Substitutions in a nanobody against a Rieske domain-containing protein

The nanobody covers a patch of strands and loops on a Rieske domain-containing protein from a Bacteroidota bacterium, where acidic and basic side chains lie beside exposed leucines and isoleucines. Nothing here has been tested at the bench: structures and binding effects alike are computed.

Target sequence: MEGSGRGKKIIIGNDLPAGISFQQGLILVKDGDTTRAFEGKCTHLGCRIKKFEGNELVCSCHGSRFDISGKAVKGPAIKPLKELIINEDLLSGQLIIHRQ

Starting nanobody: QVQLQESGGGSVQPGGSLTLSCAASGYTSSIYQYGWFRQAPGKENEGVAAIYVDDDETTYADSVKGRFTISRDNAKDTVYLRMNSLKPEDTAIYYCASTLRRTRVYTGIKYWGQGTQVTVSS

Predicted complex (target, then binder):
Amino acid sequence: MEGSGRGKKIIIGNDLPAGISFQQGLILVKDGDTTRAFEGKCTHLGCRIKKFEGNELVCSCHGSRFDISGKAVKGPAIKPLKELIINEDLLSGQLIIHRQ
Amino acid sequence: QVQLQESGGGSVQPGGSLTLSCAASGYTSSIYQYGWFRQAPGKENEGVAAIYVDDDETTYADSVKGRFTISRDNAKDTVYLRMNSLKPEDTAIYYCASTLRRTRVYTGIKYWGQGTQVTVSS
């Protein structure tokens, strides 16, 4: 069976720049010593979010906007972005993100 | 909020064996991973072995694979490092480490023991 168990976790290097970065379909938000991860899929119709302007994440398909905590602040999207759990692998130091 | 205390260090000849123990206390039910690190004189701290609490999956540094085994006893909140076929280059202070599960925000915080000395010399 290809892919069903293998695709549920994503490995990200723990060398993220401050602020917003977009990797592997994820939105990563680094603020000081803290990091949050969101699914980079707009909650309106699933378009990929890859733009950050005016301190907001922007879905280019229909103009939905989300703040850096993932809350929808301009429609047509209403639901917040899906926040993902981050853990660290002790040996490699890499971030492990579970897409559940 | 997690305390870790290592024990079991000592001196052995090359080819010998030791088992290190790490007793955890505090918020032990929230631990995501335990690990062993070591620091040899004049060298950087390096990861040796780690174990995930949820499924006991293990990982090892290449330098110890096949010789060291990490395991744990969930009932006692204790993690072990069984070291076989010890070599002089395994001489170091060994540290137990842990991380906690995150629900929303990753902070990079790790908890460390005080270390236990392992010396391998002829």

Numbering runs sequentially along each chain, without an antibody scheme. Every substitution is in the nanobody, and each trial is compared with the reference, the best design so far.

Trial 1. Is complex formation predicted to be favoured or disfavoured by Arg104Leu/Thr107Arg? Result: Neither. In CDR3, Leu104 still rests against target Glu83, giving up a salt bridge but also removing a positive charge near target Arg36. These effects may cancel. Arg107 settles against target Thr34, and the reference stays.

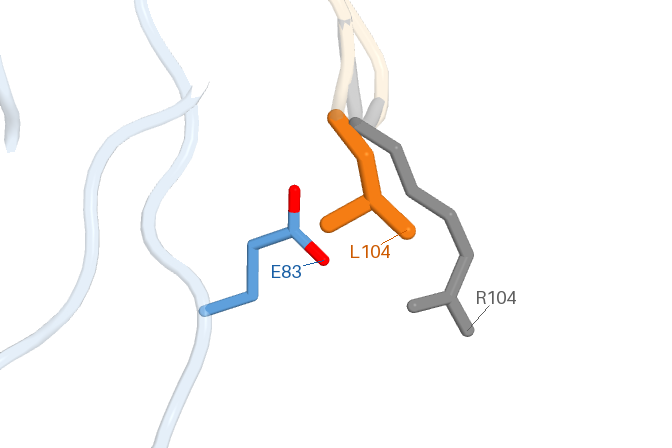
Arg104Leu beside target Glu83, with the old side chain gray, the new one orange and target residues blue. In every panel, a dashed line is a polar contact in that particular model; the text follows the consensus of the predictions, so the two can differ.

Trial 2. Evaluate Arg101Ser/Arg102Ser: is the predicted binder better, worse or equivalent? Result: Better. CDR3 position 102 keeps its backbone hydrogen bond to target Asn87, and serine adds one to the backbone of target Ile86. Position 101 remains peripheral. A short hydroxyl side chain plausibly suits this exposed backbone, though neither substitution is tested alone. This becomes the reference.

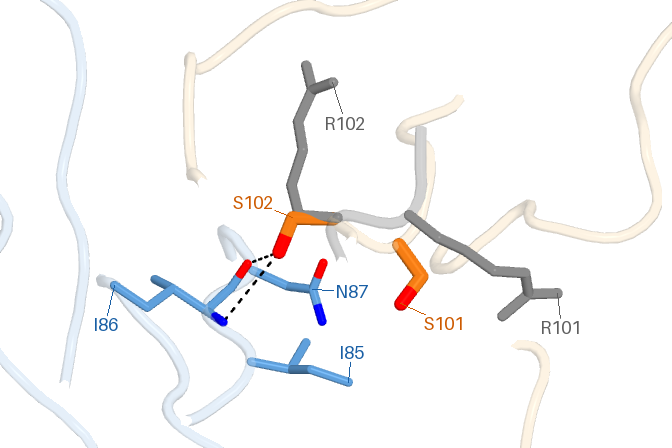
Arg101Ser/Arg102Ser with target Ile85, Ile86 and Asn87.

Trial 3. True or false: Tyr32Lys/Tyr52His strengthens predicted binding. Result: False; it gets weaker. In CDR1, Lys32 retains contact with target Asn87 but loses tyrosine's packing and hydrogen bond with target His98. His52 in CDR2 preserves the bond to target Asp89, while Gln33 loses its own. Ser102's hydrogen bonds also disappear, so the cost may be spread out.

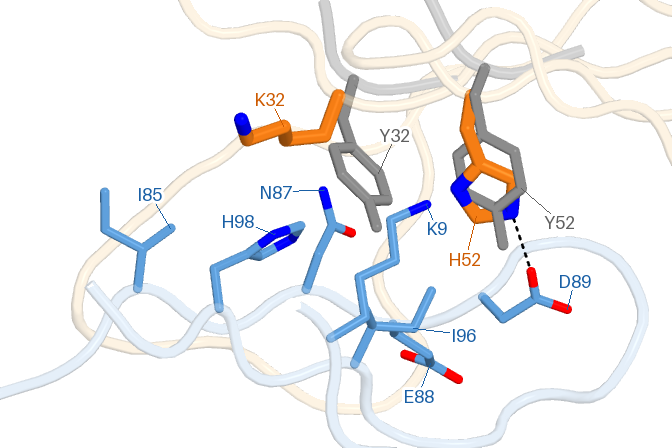
Tyr32Lys/Tyr52His with target residues including Asn87, Asp89 and His98.

Trial 4. Does the model favour or disfavour complex formation after Thr99Arg/Arg104Leu/Lys110His? Result: Strongly disfavoured. Within CDR3, His110 gives up the salt bridge to target Glu88, and Leu104 the one to Glu83. Arg99 reaches the Glu88 backbone, but Tyr106 loses its bonds to target Asn14 and Thr35. Since Leu104 was tolerated earlier, suspicion falls on positions 99 and 110.

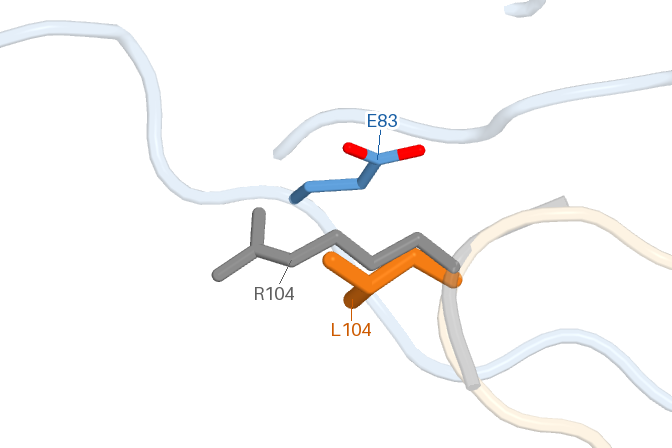
Arg104Leu beside target Glu83.

Trial 5. Does Gln33Lys/Gly108Leu give a better, worse or equivalent predicted binder? Result: Far worse. In the reference, Gln33 of CDR1 hydrogen-bonds to target Asp89 and the Leu90 backbone, while Gly108 of CDR3 grazes target Glu88. The variant cannot be placed reliably on the target, so its contacts offer no explanation.

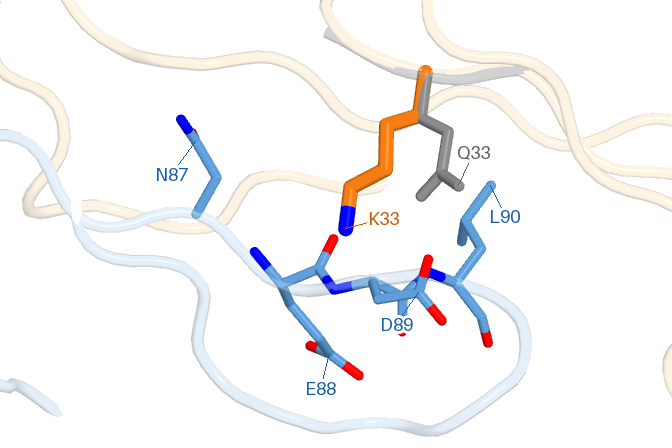
Gln33Lys laid onto the earlier design's pose, with target Asn87, Glu88, Asp89 and Leu90.

Trial 6. True or false: Tyr32Val/Leu100Pro improves modelled binding. Result: False; it is essentially unchanged. Val32 keeps contact with target Asn87 and loses His98, while Pro100 stays at the interface's edge. Tyr52 gains contacts with target Lys9 and Asn87, perhaps compensating. The reference stays.

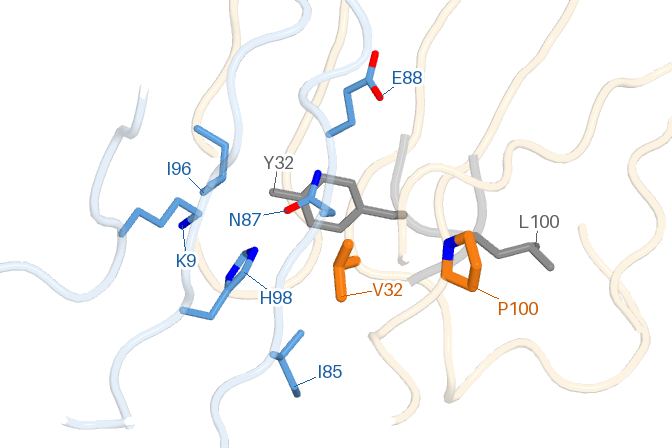
Tyr32Val/Leu100Pro with target residues including Asn87 and His98.

Trial 7. Is the complex predicted to be favoured or disfavoured by Ser98Gly/Tyr106Trp? Result: Disfavoured. Tyr106 in CDR3 lies against target Thr35, Ile86, Glu88 and Leu95, and hydrogen-bonds to Asn14, Glu88 and the Thr35 backbone. Tryptophan rests only on target Thr34, perhaps being too large for the original site. Position 98 remains marginal to target Leu90.

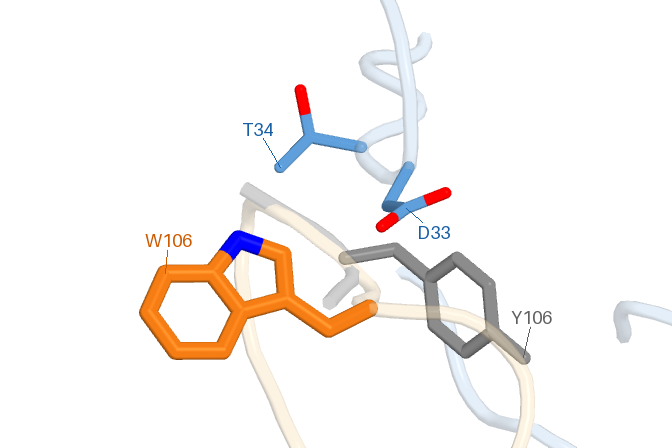
Tyr106Trp with target Asp33 and Thr34, the old binder laid onto the new pose.

Trial 8. Evaluate Tyr52Asn/Ser102Arg: better, worse or equivalent in the model? Result: Equivalent. Asn52 loses the hydrogen bond to target Asp89, and Arg102 loses those to Ile86 and Asn87. The contacts do not explain this tolerance, which cautions against crediting Ser102 alone for trial 2. The reference stays.

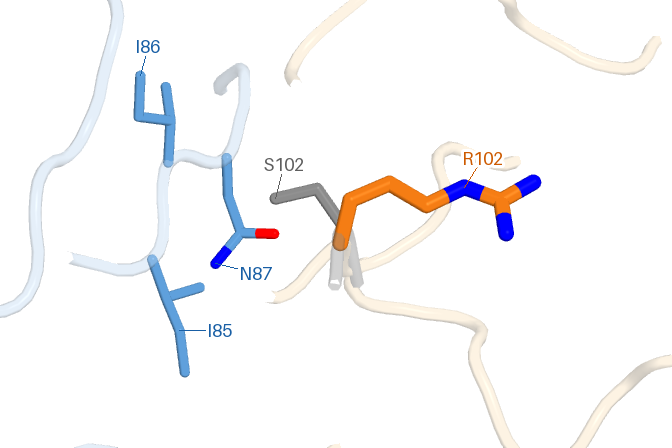
Ser102Arg with target Ile85, Ile86 and Asn87.

Trial 9. True or false: Tyr52Phe/Tyr106His is expected to strengthen binding. Result: False; little changes. Phe52 trades the bond to target Asp89 for packing on Lys9 and Ile96. His106 abandons tyrosine's contacts and bonds to target Thr34. Nanobody Glu57 gains a salt bridge with target Lys9, so new contacts may offset the losses. The reference stays.

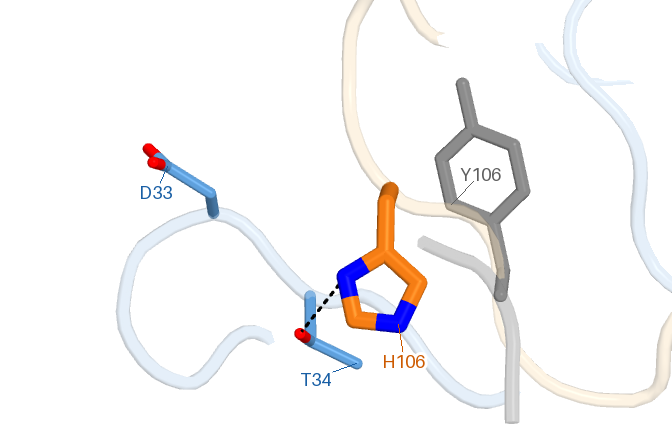
Tyr106His with target Asp33 and Thr34, the old binder laid onto the new pose.

Trial 10. Is predicted complex formation favoured or disfavoured by Tyr34Phe/Tyr52Glu/Arg104Leu? Result: Neither. Glu52 swaps the bond to target Asp89 for a salt bridge with Lys9, and Leu104 moves from target Glu83 to Thr34 and Arg36. Phe34 in CDR1, like tyrosine, only skims target Leu90. These look like even exchanges, and the reference stays.

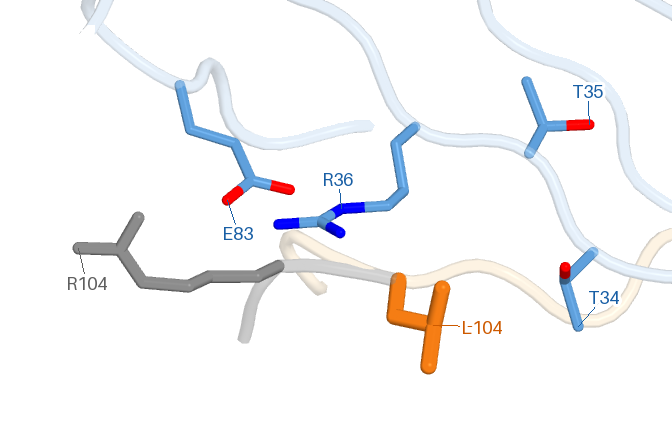
Arg104Leu with target Thr34, Thr35, Arg36 and Glu83.

Trial 11. Evaluate Tyr32His/Tyr34Gln/Thr59Lys: a better, worse or equivalent predicted binder? Result: Worse. His32 hydrogen-bonds to target Asn87 but loses His98, and Lys59 in CDR2 gains a salt bridge with target Asp89. Gln34 remains marginal. Because losing His98 was tolerated in trial 6, the contacts give no clear reason for the decline.

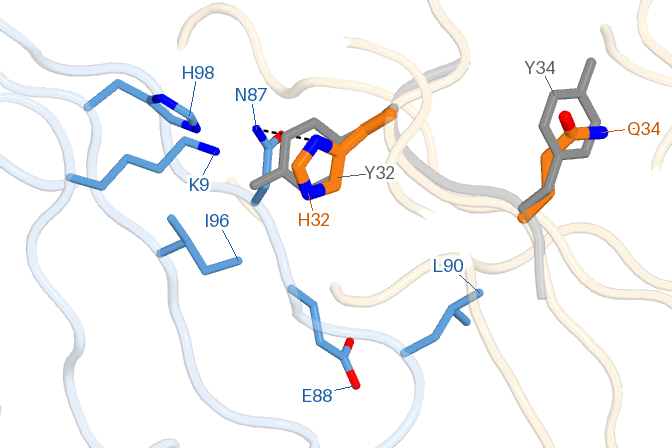
Tyr32His/Tyr34Gln with target residues including Asn87, Leu90 and His98.

Trial 12. True or false: Val105Thr/Gly108His strengthens computed binding. Result: False; it weakens. Replacing a valine methyl with a hydroxyl accompanies the loss of position 105's packing on target Thr34 and Arg36. His108 bonds to target Glu88, but Tyr106 loses its bonds to Asn14 and Thr35. Either substitution could be unsettling this part of CDR3.

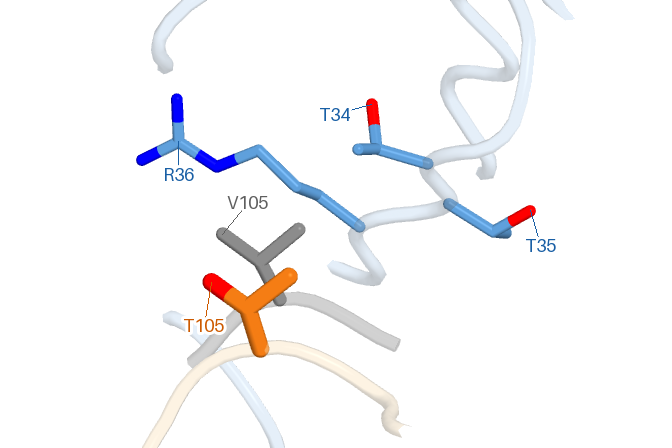
Val105Thr with target Thr34, Thr35 and Arg36.

Trial 13. Does the model favour or disfavour the complex with Tyr32Trp/Ser102Met/Tyr106Gly? Result: Disfavoured. Trp32 extends its packing to target Ile96, and Met102 bonds to target Ile86 through the backbone. Gly106 has no side chain to fill tyrosine's site, and Arg104 loses target Glu83. Those losses probably outweigh the gains.

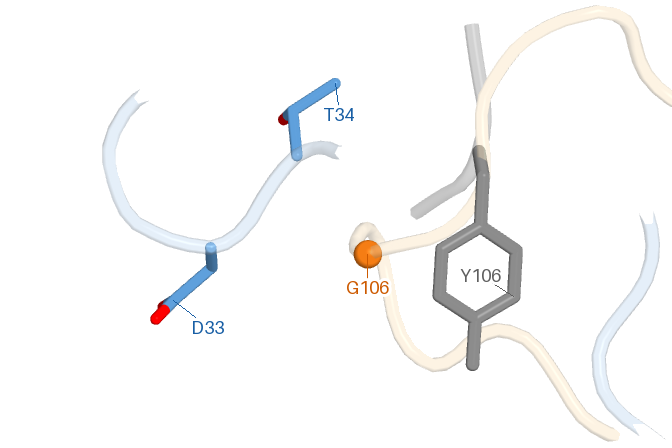
Tyr106Gly with target Asp33 and Thr34, the old binder laid onto the new pose.

Trial 14. Is Leu100Pro/Thr107Arg/Gly108Pro predicted to be a better, worse or equivalent binder? Result: Better. Arg107 lies against target Thr34 and Pro108 against Asp33, where their predecessors made only glancing contact with the target. Nanobody Phe37 and Ala97 gain contact with target Leu91 and Leu90 respectively, although Arg104 loses its salt bridge. The prolines may stiffen CDR3 usefully, but no substitution is isolated. All three enter the reference.

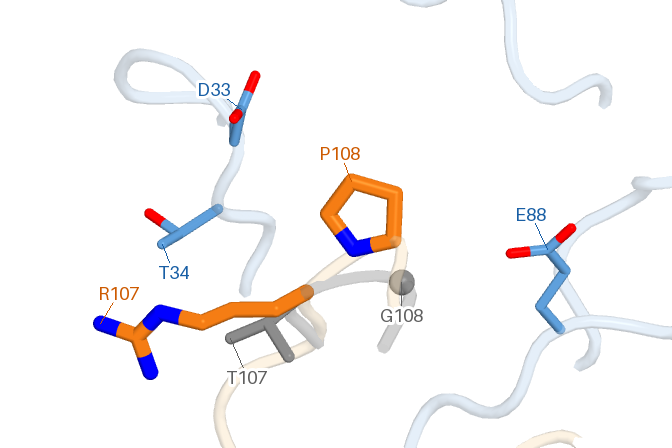
Thr107Arg/Gly108Pro with target Asp33, Thr34 and Glu88.

Trial 15. True or false: Thr103Asn/Tyr106Asp/Arg107Lys improves predicted binding. Result: False; it gets much weaker. Asp106 replaces tyrosine's network with a hydrogen bond to target Thr34, Lys107 loses packing on that residue, and Asn103 stays peripheral. A short, charged side chain seems ill suited to tyrosine's place beside target Ile86, Leu95 and acidic Glu88.

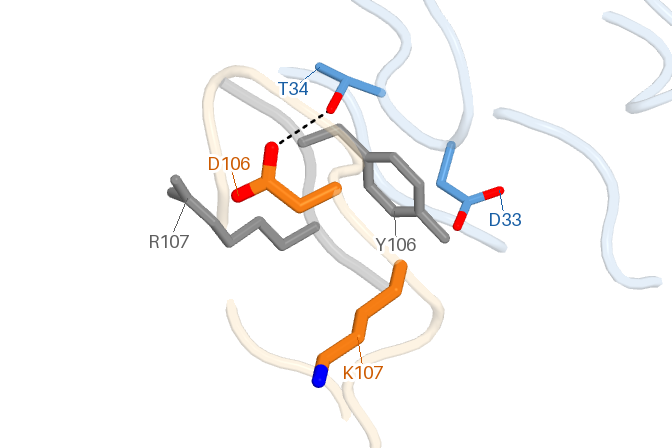
Tyr106Asp/Arg107Lys with target Asp33 and Thr34, the old binder laid onto the new pose.

Trial 16. Is complex formation predicted to be favoured or disfavoured by Thr99Val/Arg104Tyr? Result: Favoured. Val99 keeps threonine's contact with target Leu90, using a wholly nonpolar side chain. Tyr104 spreads across target Glu83, Leu84 and Ile85, where arginine rested only on Glu83, and Thr103 gains a backbone bond to target Ile86. Either substitution may contribute, and both enter the reference.

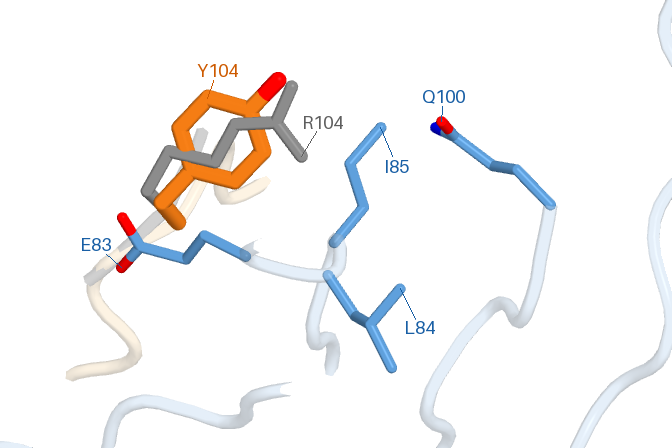
Arg104Tyr with target Glu83, Leu84, Ile85 and Gln100.

Trial 17. Evaluate Glu57Asp/Tyr106Lys: better, worse or equivalent as modelled? Result: Far worse. Lys106 touches only target Thr34, forming no salt bridge with Glu88, and Thr103 loses its backbone bond. Asp57 in CDR2 gives up only a faint contact with target Lys9, so losing tyrosine's network is the likelier cause.

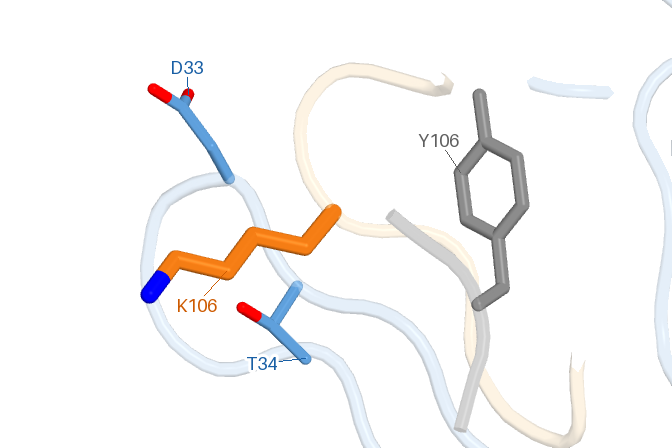
Tyr106Lys with target Asp33 and Thr34, the old binder laid onto the new pose.

The best design is that of trial 16, carrying Thr99Val/Leu100Pro/Arg101Ser/Arg102Ser/Arg104Tyr/Thr107Arg/Gly108Pro. It is predicted to bind far better than the starting nanobody, with a confidently modelled interface.

Final nanobody: QVQLQESGGGSVQPGGSLTLSCAASGYTSSIYQYGWFRQAPGKENEGVAAIYVDDDETTYADSVKGRFTISRDNAKDTVYLRMNSLKPEDTAIYYCASVPSSTYVYRPIKYWGQGTQVTVSS

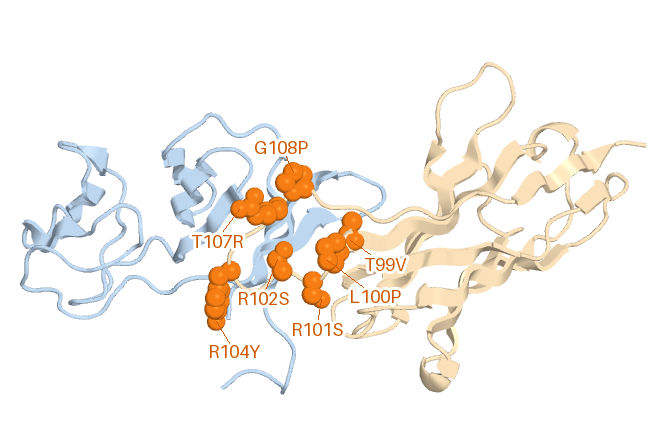
The final complex, with the target pale blue, the nanobody pale orange and side chains that differ from the start as orange spheres.

The predictions favour a binder that covers target Leu90 and Leu91 with nonpolar groups, here Phe37, Ala50, Ala97 and Val99, and meets the neighbouring acids with polar ones: Gln33 at Asp89 and Lys110 at Glu88. They favour tyrosine at 106, combining packing on target Ile86 and Leu95 with hydrogen bonds to Asn14 and Glu88. The rest of CDR3 follows the surface, with Ser102 and Thr103 bonding to the target Ile86 backbone, Tyr104 lying over Glu83 to Ile85, and Val105 on Thr34 and Arg36. Arg107 forms a salt bridge with target Asp33 in the final model, with Pro108 alongside. Position 52 accepts varied chemistry.

The predictions argue against charge, glycine or tryptophan at 106, where histidine is the only replacement found in a variant that holds level. They also advise caution with leucine or histidine at 108, arginine at 99, and replacing Gln33, Val105 or Lys110, although each of these is seen only alongside other substitutions.